Target, a peptidase inhibitor family I36 protein: MRPKRSVLGMVGVTTMLLTAAFTTGSAEAAAPSDQGAGARVLVAPAAPADARPASLAAAASPGISPAVRTGHVPASGSYGCDSGNLCTLVWDPTTSDWKIFYLYNCNRYTVYNWEGNGWYFDNQTGNPTSYFYYQNGGVDKSFKPGGGQQGQNWTPIYSVRNC

Starting design, a 66-residue minibinder: NEDFIEFLESFIAFLKEFRAFLEKVEKENGGKMSKEDIKELKRLMLQLNKYLFVLGVHVEEAEEQQ

Here is the predicted structure of the unmutated complex.
């Protein structure tokens, strides 16, 4: 077994911070030839009209079970959705910005404190079908990757399946 | 495990929000609810239902591990 020295400088994370723009690995992988852009930057939408103000006492942040990677982005800020992920944007009143959930593993996720109008961006590989469900298991919608950033009312949604 | 504990901590935070709302209503107008208060109560009840739904899923998963 050869001694492990990472011979390749995999410091792409640091480089990504420099440009102040997000590049999605999936965009690079999904683009079989050079697109020339090098970086794909998604712009989070404006705050929803019905956003609850951060001043509400003891407001809870949106959550998901099982847990996934998350992040936050200001309204109109830049974000990325790495290859293989279904990304959802849910307004977070505790921070007054968008909470991003990165759904990578094939699973059925239950959601809590997902309220109001938000968005999703399906950058999954393998062309899976994803579903948003009401409490009773009825399907709100189904979709496949490639539709770009799409609007979604999260209020009636109890679970998300990304495969 | 950490996933369930994280969920429970979120649920506790939500219940504190619910309690704060009820305290506000009692302090204002002697507990008489306005139309806006009723709308907020309905929102809180919906979110409670979502928390209970998630709790139910955790119970089902625990049963499946038997």

The site combines target strand residues Thr110, Tyr112 and Tyr158 with loops carrying Arg52, Ala58 to Ala60, Asn113 and Glu115. The binder's first helix places Phe7 and Ser10 against target Tyr112 and pairs Glu17 with target Arg52. Its second helix covers the two target tyrosines with Lys50, Tyr51, Phe53 and Val54. All structures, and all effects of changes on binding, are computed rather than measured.

## Design 1

Val54Thr, in the second helix, is predicted to be helpful and is carried forward. Valine rests against target Tyr112. Threonine, similar in size, keeps that contact while also packing against and hydrogen bonding to target Thr110. Binder Lys50 gains hydrogen bonds to the backbone of target Trp154 and Ile157. A hydroxyl probably suits this partly polar spot.

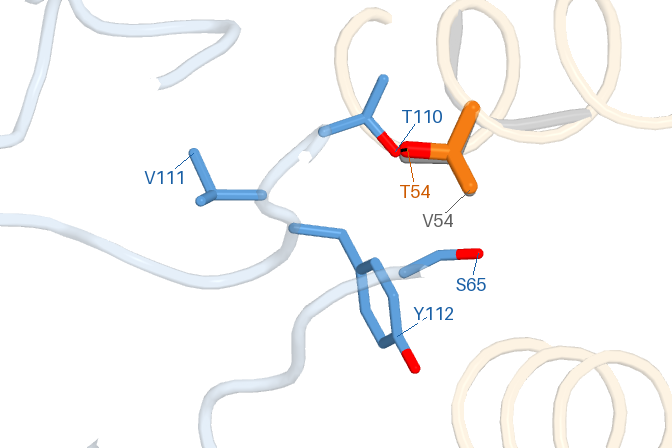
Val54Thr beside target Thr110 and Tyr112, with the old side chain gray, the new one orange and target residues blue. These views use one predicted model apiece and draw its polar contacts as dashes; some don't hold up in repeat predictions, and the text doesn't count them.

## Design 2

With Ala13Tyr, in the first helix, predicted affinity decreases from the best design so far. Tyrosine keeps alanine's contact with target Ala60 and adds a hydrogen bond to the target Ala59 backbone. However, the binder shifts: Ser10 leaves target Tyr112, and the salt bridge to target Arg52 passes from binder Glu17 to Glu40. The ring may be too bulky here, and alanine stays.

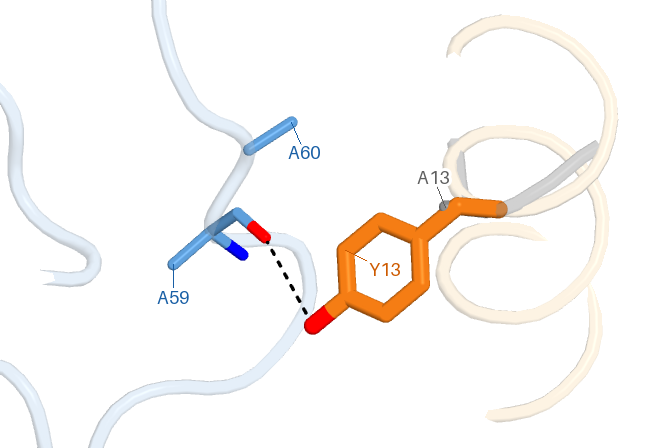
Ala13Tyr beside target Ala59 and Ala60.

## Design 3

Glu2Tyr + Phe14Ile is expected to reduce affinity and is dropped. Both lie in the first helix. Position 2 has no lasting target contact either way, while Ile14 packs against target Ala60, which phenylalanine only grazes. These contacts do not explain the loss.

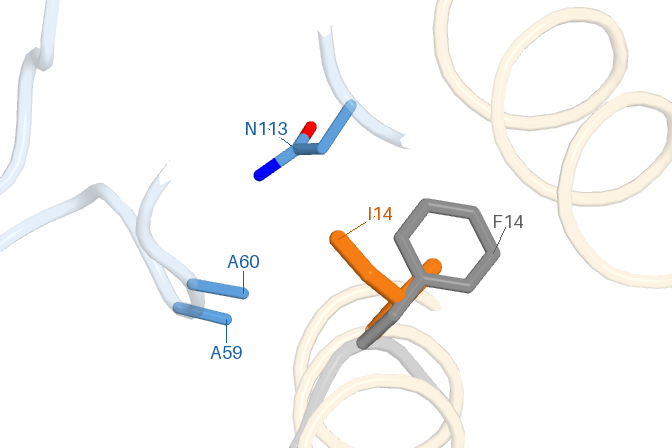
Phe14Ile near target Ala59, Ala60 and Asn113.

## Design 4

Ala13Val + Leu46Ile gives stronger predicted binding, and both changes are kept. Val13 still sits against target Ala60. In the second helix, Ile46 packs against target Thr155, where leucine only brushes the surface. Binder Gln47 and Lys50 gain packing on target Asn113 and Tyr112, respectively, although binder Ser10 loses its contact. Compact branched side chains may fit more snugly, but neither change is tested alone.

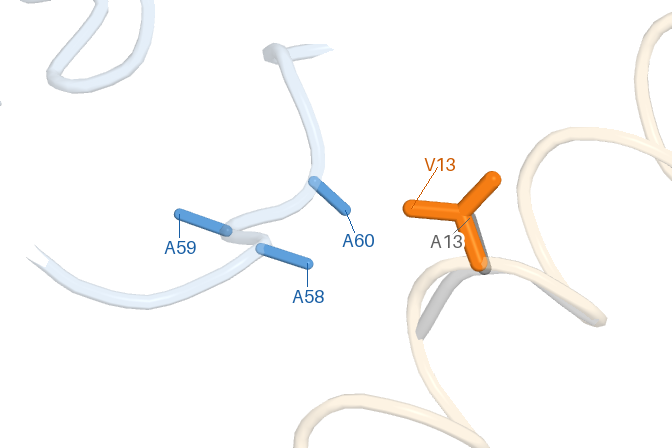
Ala13Val beside target Ala58, Ala59 and Ala60.

## Design 5

Tyr51Arg + Gly56Asp + Val57Ile, all in the second helix, is predicted to be very harmful and is discarded. The binder cannot be placed reliably, so its new contacts are unknown. In the best design so far, Tyr51 lies against target Tyr112 and Asn113 and hydrogen bonds to the latter, Val57 touches target Thr110, and Gly56 has no stable contact. Losing the aromatic ring is one plausible cause.

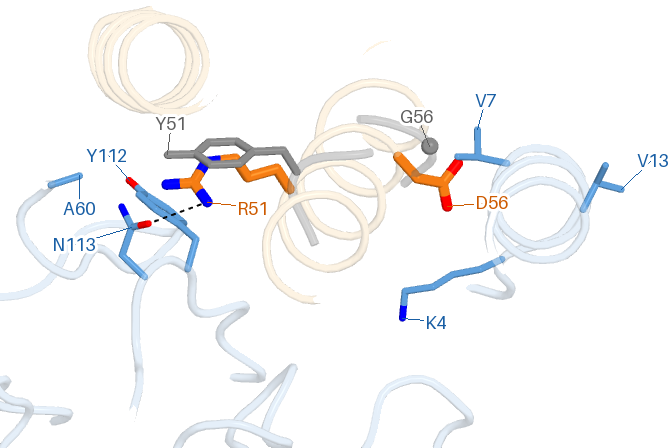
Tyr51Arg and Gly56Asp, with target residues including Tyr112 and Asn113.

## Design 6

Phe14Leu + Glu61Lys + Glu64Arg sharply decreases predicted affinity and is not kept. Leu14 loses phenylalanine's faint contacts with target Ala60 and Asn113, and binder Gln47 stops packing against that asparagine. Positions 61 and 64, late in the second helix, have no steady target partner before or after. The charge reversals might matter, but the contacts explain little of so large a drop.

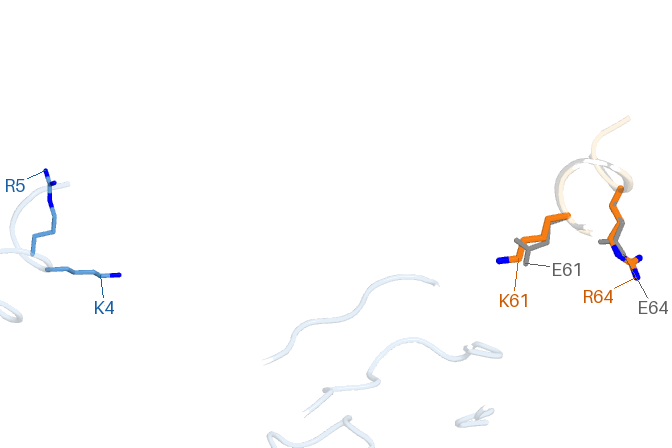
Glu61Lys and Glu64Arg with target Lys4 and Arg5.

## Design 7

With Phe53Ser, predicted binding is much weaker, so phenylalanine stays. Its ring spans target Thr110 and Tyr158, whereas serine reaches only the tyrosine and the binder shifts. This single change suggests that the strand surface needs a broad nonpolar partner.

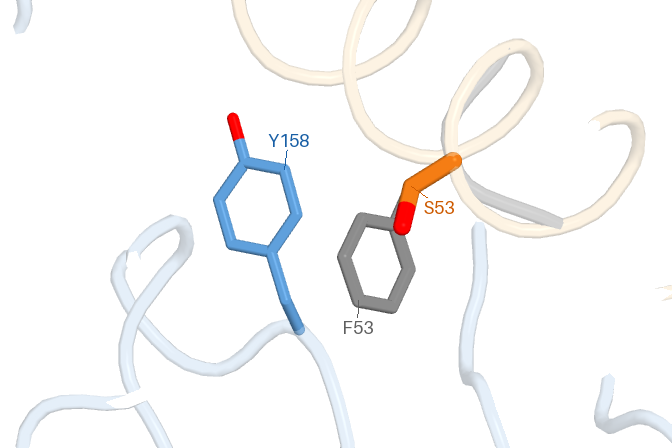
Phe53Ser beside target Tyr158.

## Design 8

Gln47Ile + Glu60Phe + Glu64Asp is expected to reduce affinity greatly and is set aside. Gln47, in the second helix, hydrogen bonds to target Glu115 and the target Asn113 backbone. Isoleucine touches both residues but cannot form those bonds. The binder moves, and its Tyr51 also loses a hydrogen bond to target Asn113. Positions 60 and 64 make little or no contact, so position 47 is the likeliest cause, though it is not isolated.

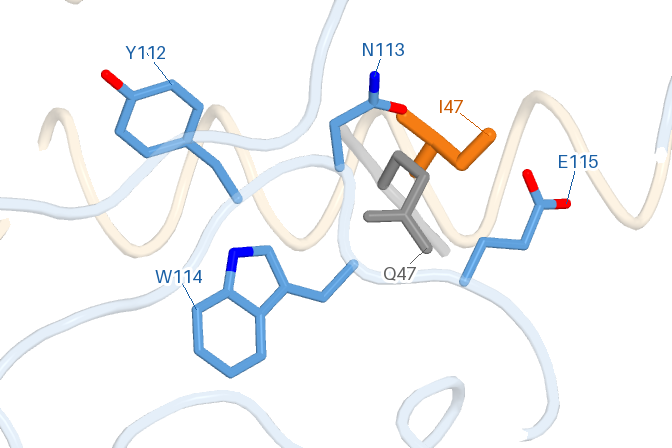
Gln47Ile beside target Tyr112, Asn113, Trp114 and Glu115.

## Design 9

For Arg43Tyr + Tyr51Ser + Thr54Asn, predicted affinity decreases steeply, and none is retained. No dependable bound structure emerges. The changes replace three second-helix residues that engage the target: Arg43 with its salt bridge to target Glu115, Tyr51 with its ring against target Tyr112, and Thr54 with its hydrogen bond to target Thr110. Any of them could contribute.

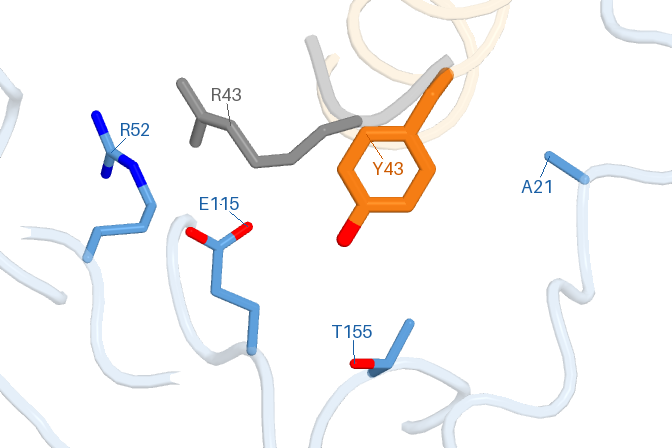
Arg43Tyr overlaid on the earlier design's pose, near target Arg52 and Glu115.

## Design 10

Phe53Trp + Glu60Ala is predicted to be harmful and is dropped. Tryptophan keeps the contacts with target Thr110 and Tyr158 and also reaches target Gln135. However, binder Gln47 loses its hydrogen bond to target Glu115, and Ala60 in the binder gives up a marginal contact with target Ser6. The larger ring may disturb the fit, though the two changes cannot be separated.

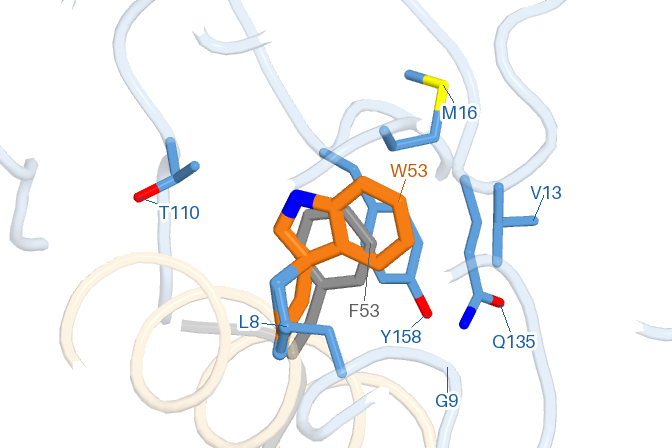
Phe53Trp with target residues including Thr110, Gln135 and Tyr158.

## Design 11

Glu6Met + Arg43Glu + Glu60Asp gives far weaker predicted binding and is rejected. The binder's placement becomes uncertain. Beforehand, Glu6 and Glu60 only skim the target, while Arg43 pairs with target Glu115 and packs against target Arg52 despite their like charges. Glutamate might suit that arginine, but it would face target Glu115 with a like charge, which may explain the loss.

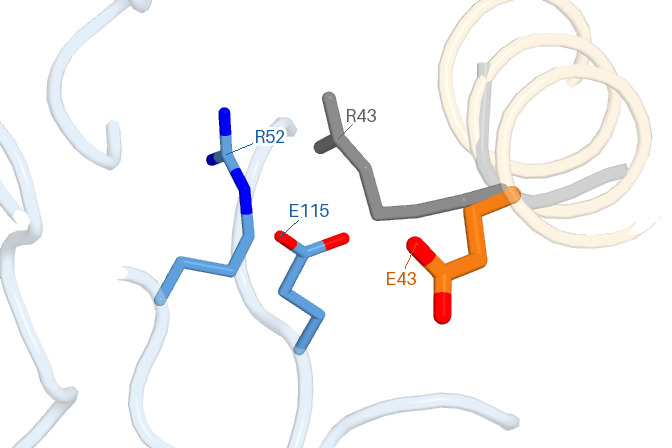
Arg43Glu overlaid on the earlier design's pose, with target Arg52 and Glu115.

## Design 12

Glu6Ile + Asn29Ser + Asn49Ser is expected to enhance affinity, and all three are carried forward. In the second helix, Ser49 keeps asparagine's packing against target Tyr158 and adds a hydrogen bond to it as the binder shifts. In the first, position 6 still only grazes target Ala67, and position 29 has no regular target partner. The new bond is a plausible source of the gain, but is not tested separately.

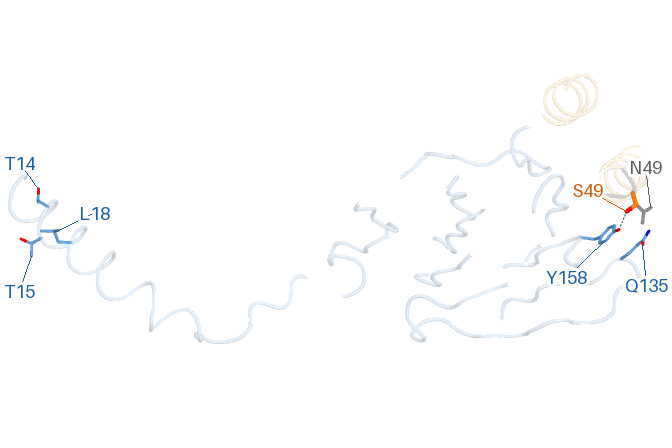
Asn49Ser with target residues including Gln135 and Tyr158.

## Design 13

Phe53Gln is predicted to be very harmful, so phenylalanine remains. A flexible polar amide replaces the ring covering target Thr110 and Tyr158, and the complex can no longer be modelled with confidence. As with serine, lost nonpolar packing is the likely reason.

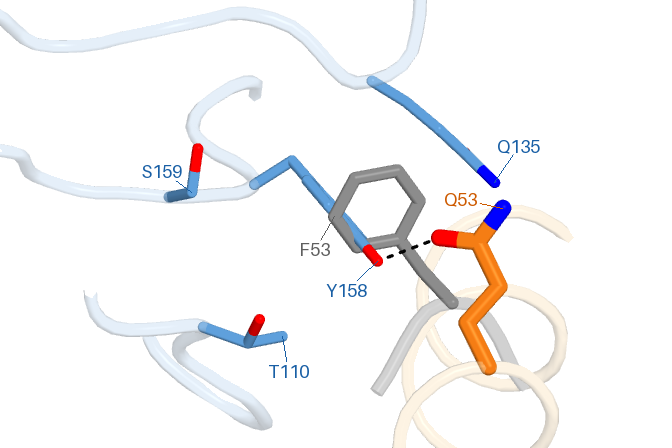
Phe53Gln with target Thr110, Gln135, Tyr158 and Ser159.

## Design 14

With Asp3Ile + Glu17Lys, both in the first helix, predicted affinity decreases greatly and the pair is discarded. No reliable binding position is found. In the best design so far, Asp3 touches target Pro66 and hydrogen bonds to the target Ala67 backbone. Glu17 pairs with target Arg52 and bonds to the target Ala60 backbone. Isoleucine's side chain cannot hydrogen bond, and lysine probably repels the arginine, so both may contribute.

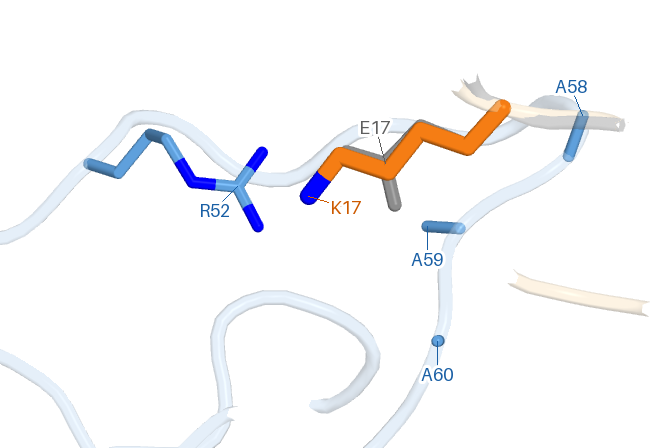
Glu17Lys overlaid on the earlier design's pose, with target Arg52 and Ala58 to Ala60.

## Design 15

Thr54Val + Glu64Ala makes predicted binding much weaker and is not adopted. Valine still packs against target Thr110 and Tyr112 but loses the hydrogen bond to the former. The binder shifts, and although its Ser10 and Ile46 gain packing, Glu17, Gln47 and Lys50 lose contacts. Position 64 has no steady contact either way. Together with Design 1, this points to the value of the threonine hydroxyl.

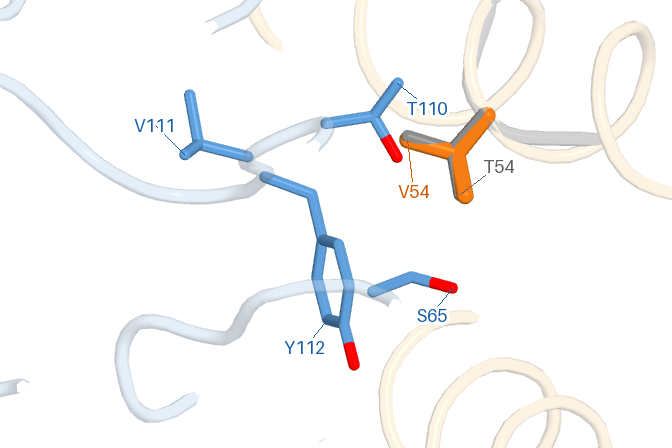
Thr54Val beside target Ser65, Thr110, Val111 and Tyr112.

## Design 16

Lys50Gly + Phe53Ile is expected to reduce affinity severely and is dropped. The bound arrangement is too uncertain to read. Lys50 otherwise lies along target Tyr112 and Tyr158 and hydrogen bonds to the backbone of target Trp114, Trp154, Thr155 and Ile157. Glycine removes that side chain and may loosen the helix, while isoleucine lacks the flat ring of Phe53. Their shares of the loss are unknown.

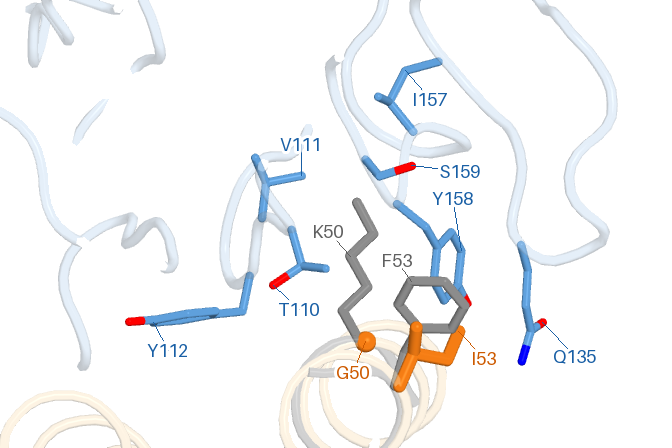
Lys50Gly and Phe53Ile overlaid on the earlier design's pose, with target residues including Thr110, Tyr112 and Tyr158.

## Best design overall

Design 12 is the best, with this sequence: NEDFIIFLESFIVFLKEFRAFLEKVEKESGGKMSKEDIKELKRLMIQLSKYLFTLGVHVEEAEEQQ

It carries Glu6Ile + Ala13Val + Asn29Ser + Leu46Ile + Asn49Ser + Val54Thr, and its predicted binding is far stronger than that of the starting design, with a confidently modelled interface.

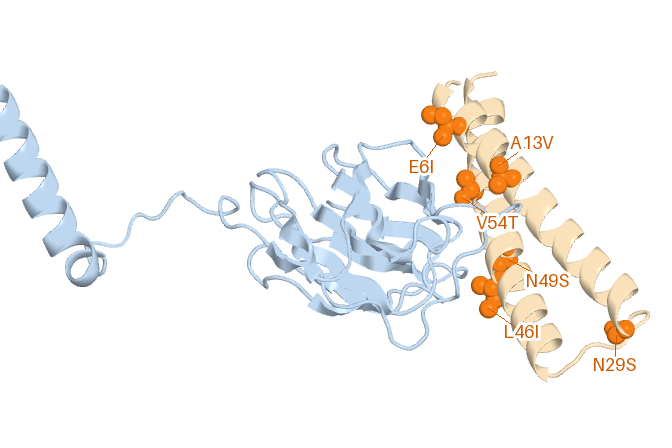
The final complex, with the target pale blue, the binder pale orange and side chains that differ from the start as orange spheres.

## What this target wants

The predictions favor a second helix that combines aromatic packing with hydrogen bonds around target Thr110, Tyr112 and Tyr158. Single changes give the clearest support to phenylalanine at binder position 53 and threonine at 54. Contacts and combined changes also favor Lys50 reaching the target backbone, Tyr51 and Gln47 bonding to target Asn113, Ser49 bonding to target Tyr158, and a positive Arg43 opposite target Glu115.

On the first helix, the favored design has acidic Asp3 and Glu17, a compact Val13 against target Ala60, and Phe7 against target Tyr112. Binder Phe7 is never varied, nor is His58, which bonds to target Ser65.

The predictions disfavor small or polar replacements at binder position 53 and a bulky ring at 13. With less certainty about individual causes, they also disfavor reversing the charge at 17 or 43 and removing the hydrogen-bonding side chains at 3, 47, 50 or 51.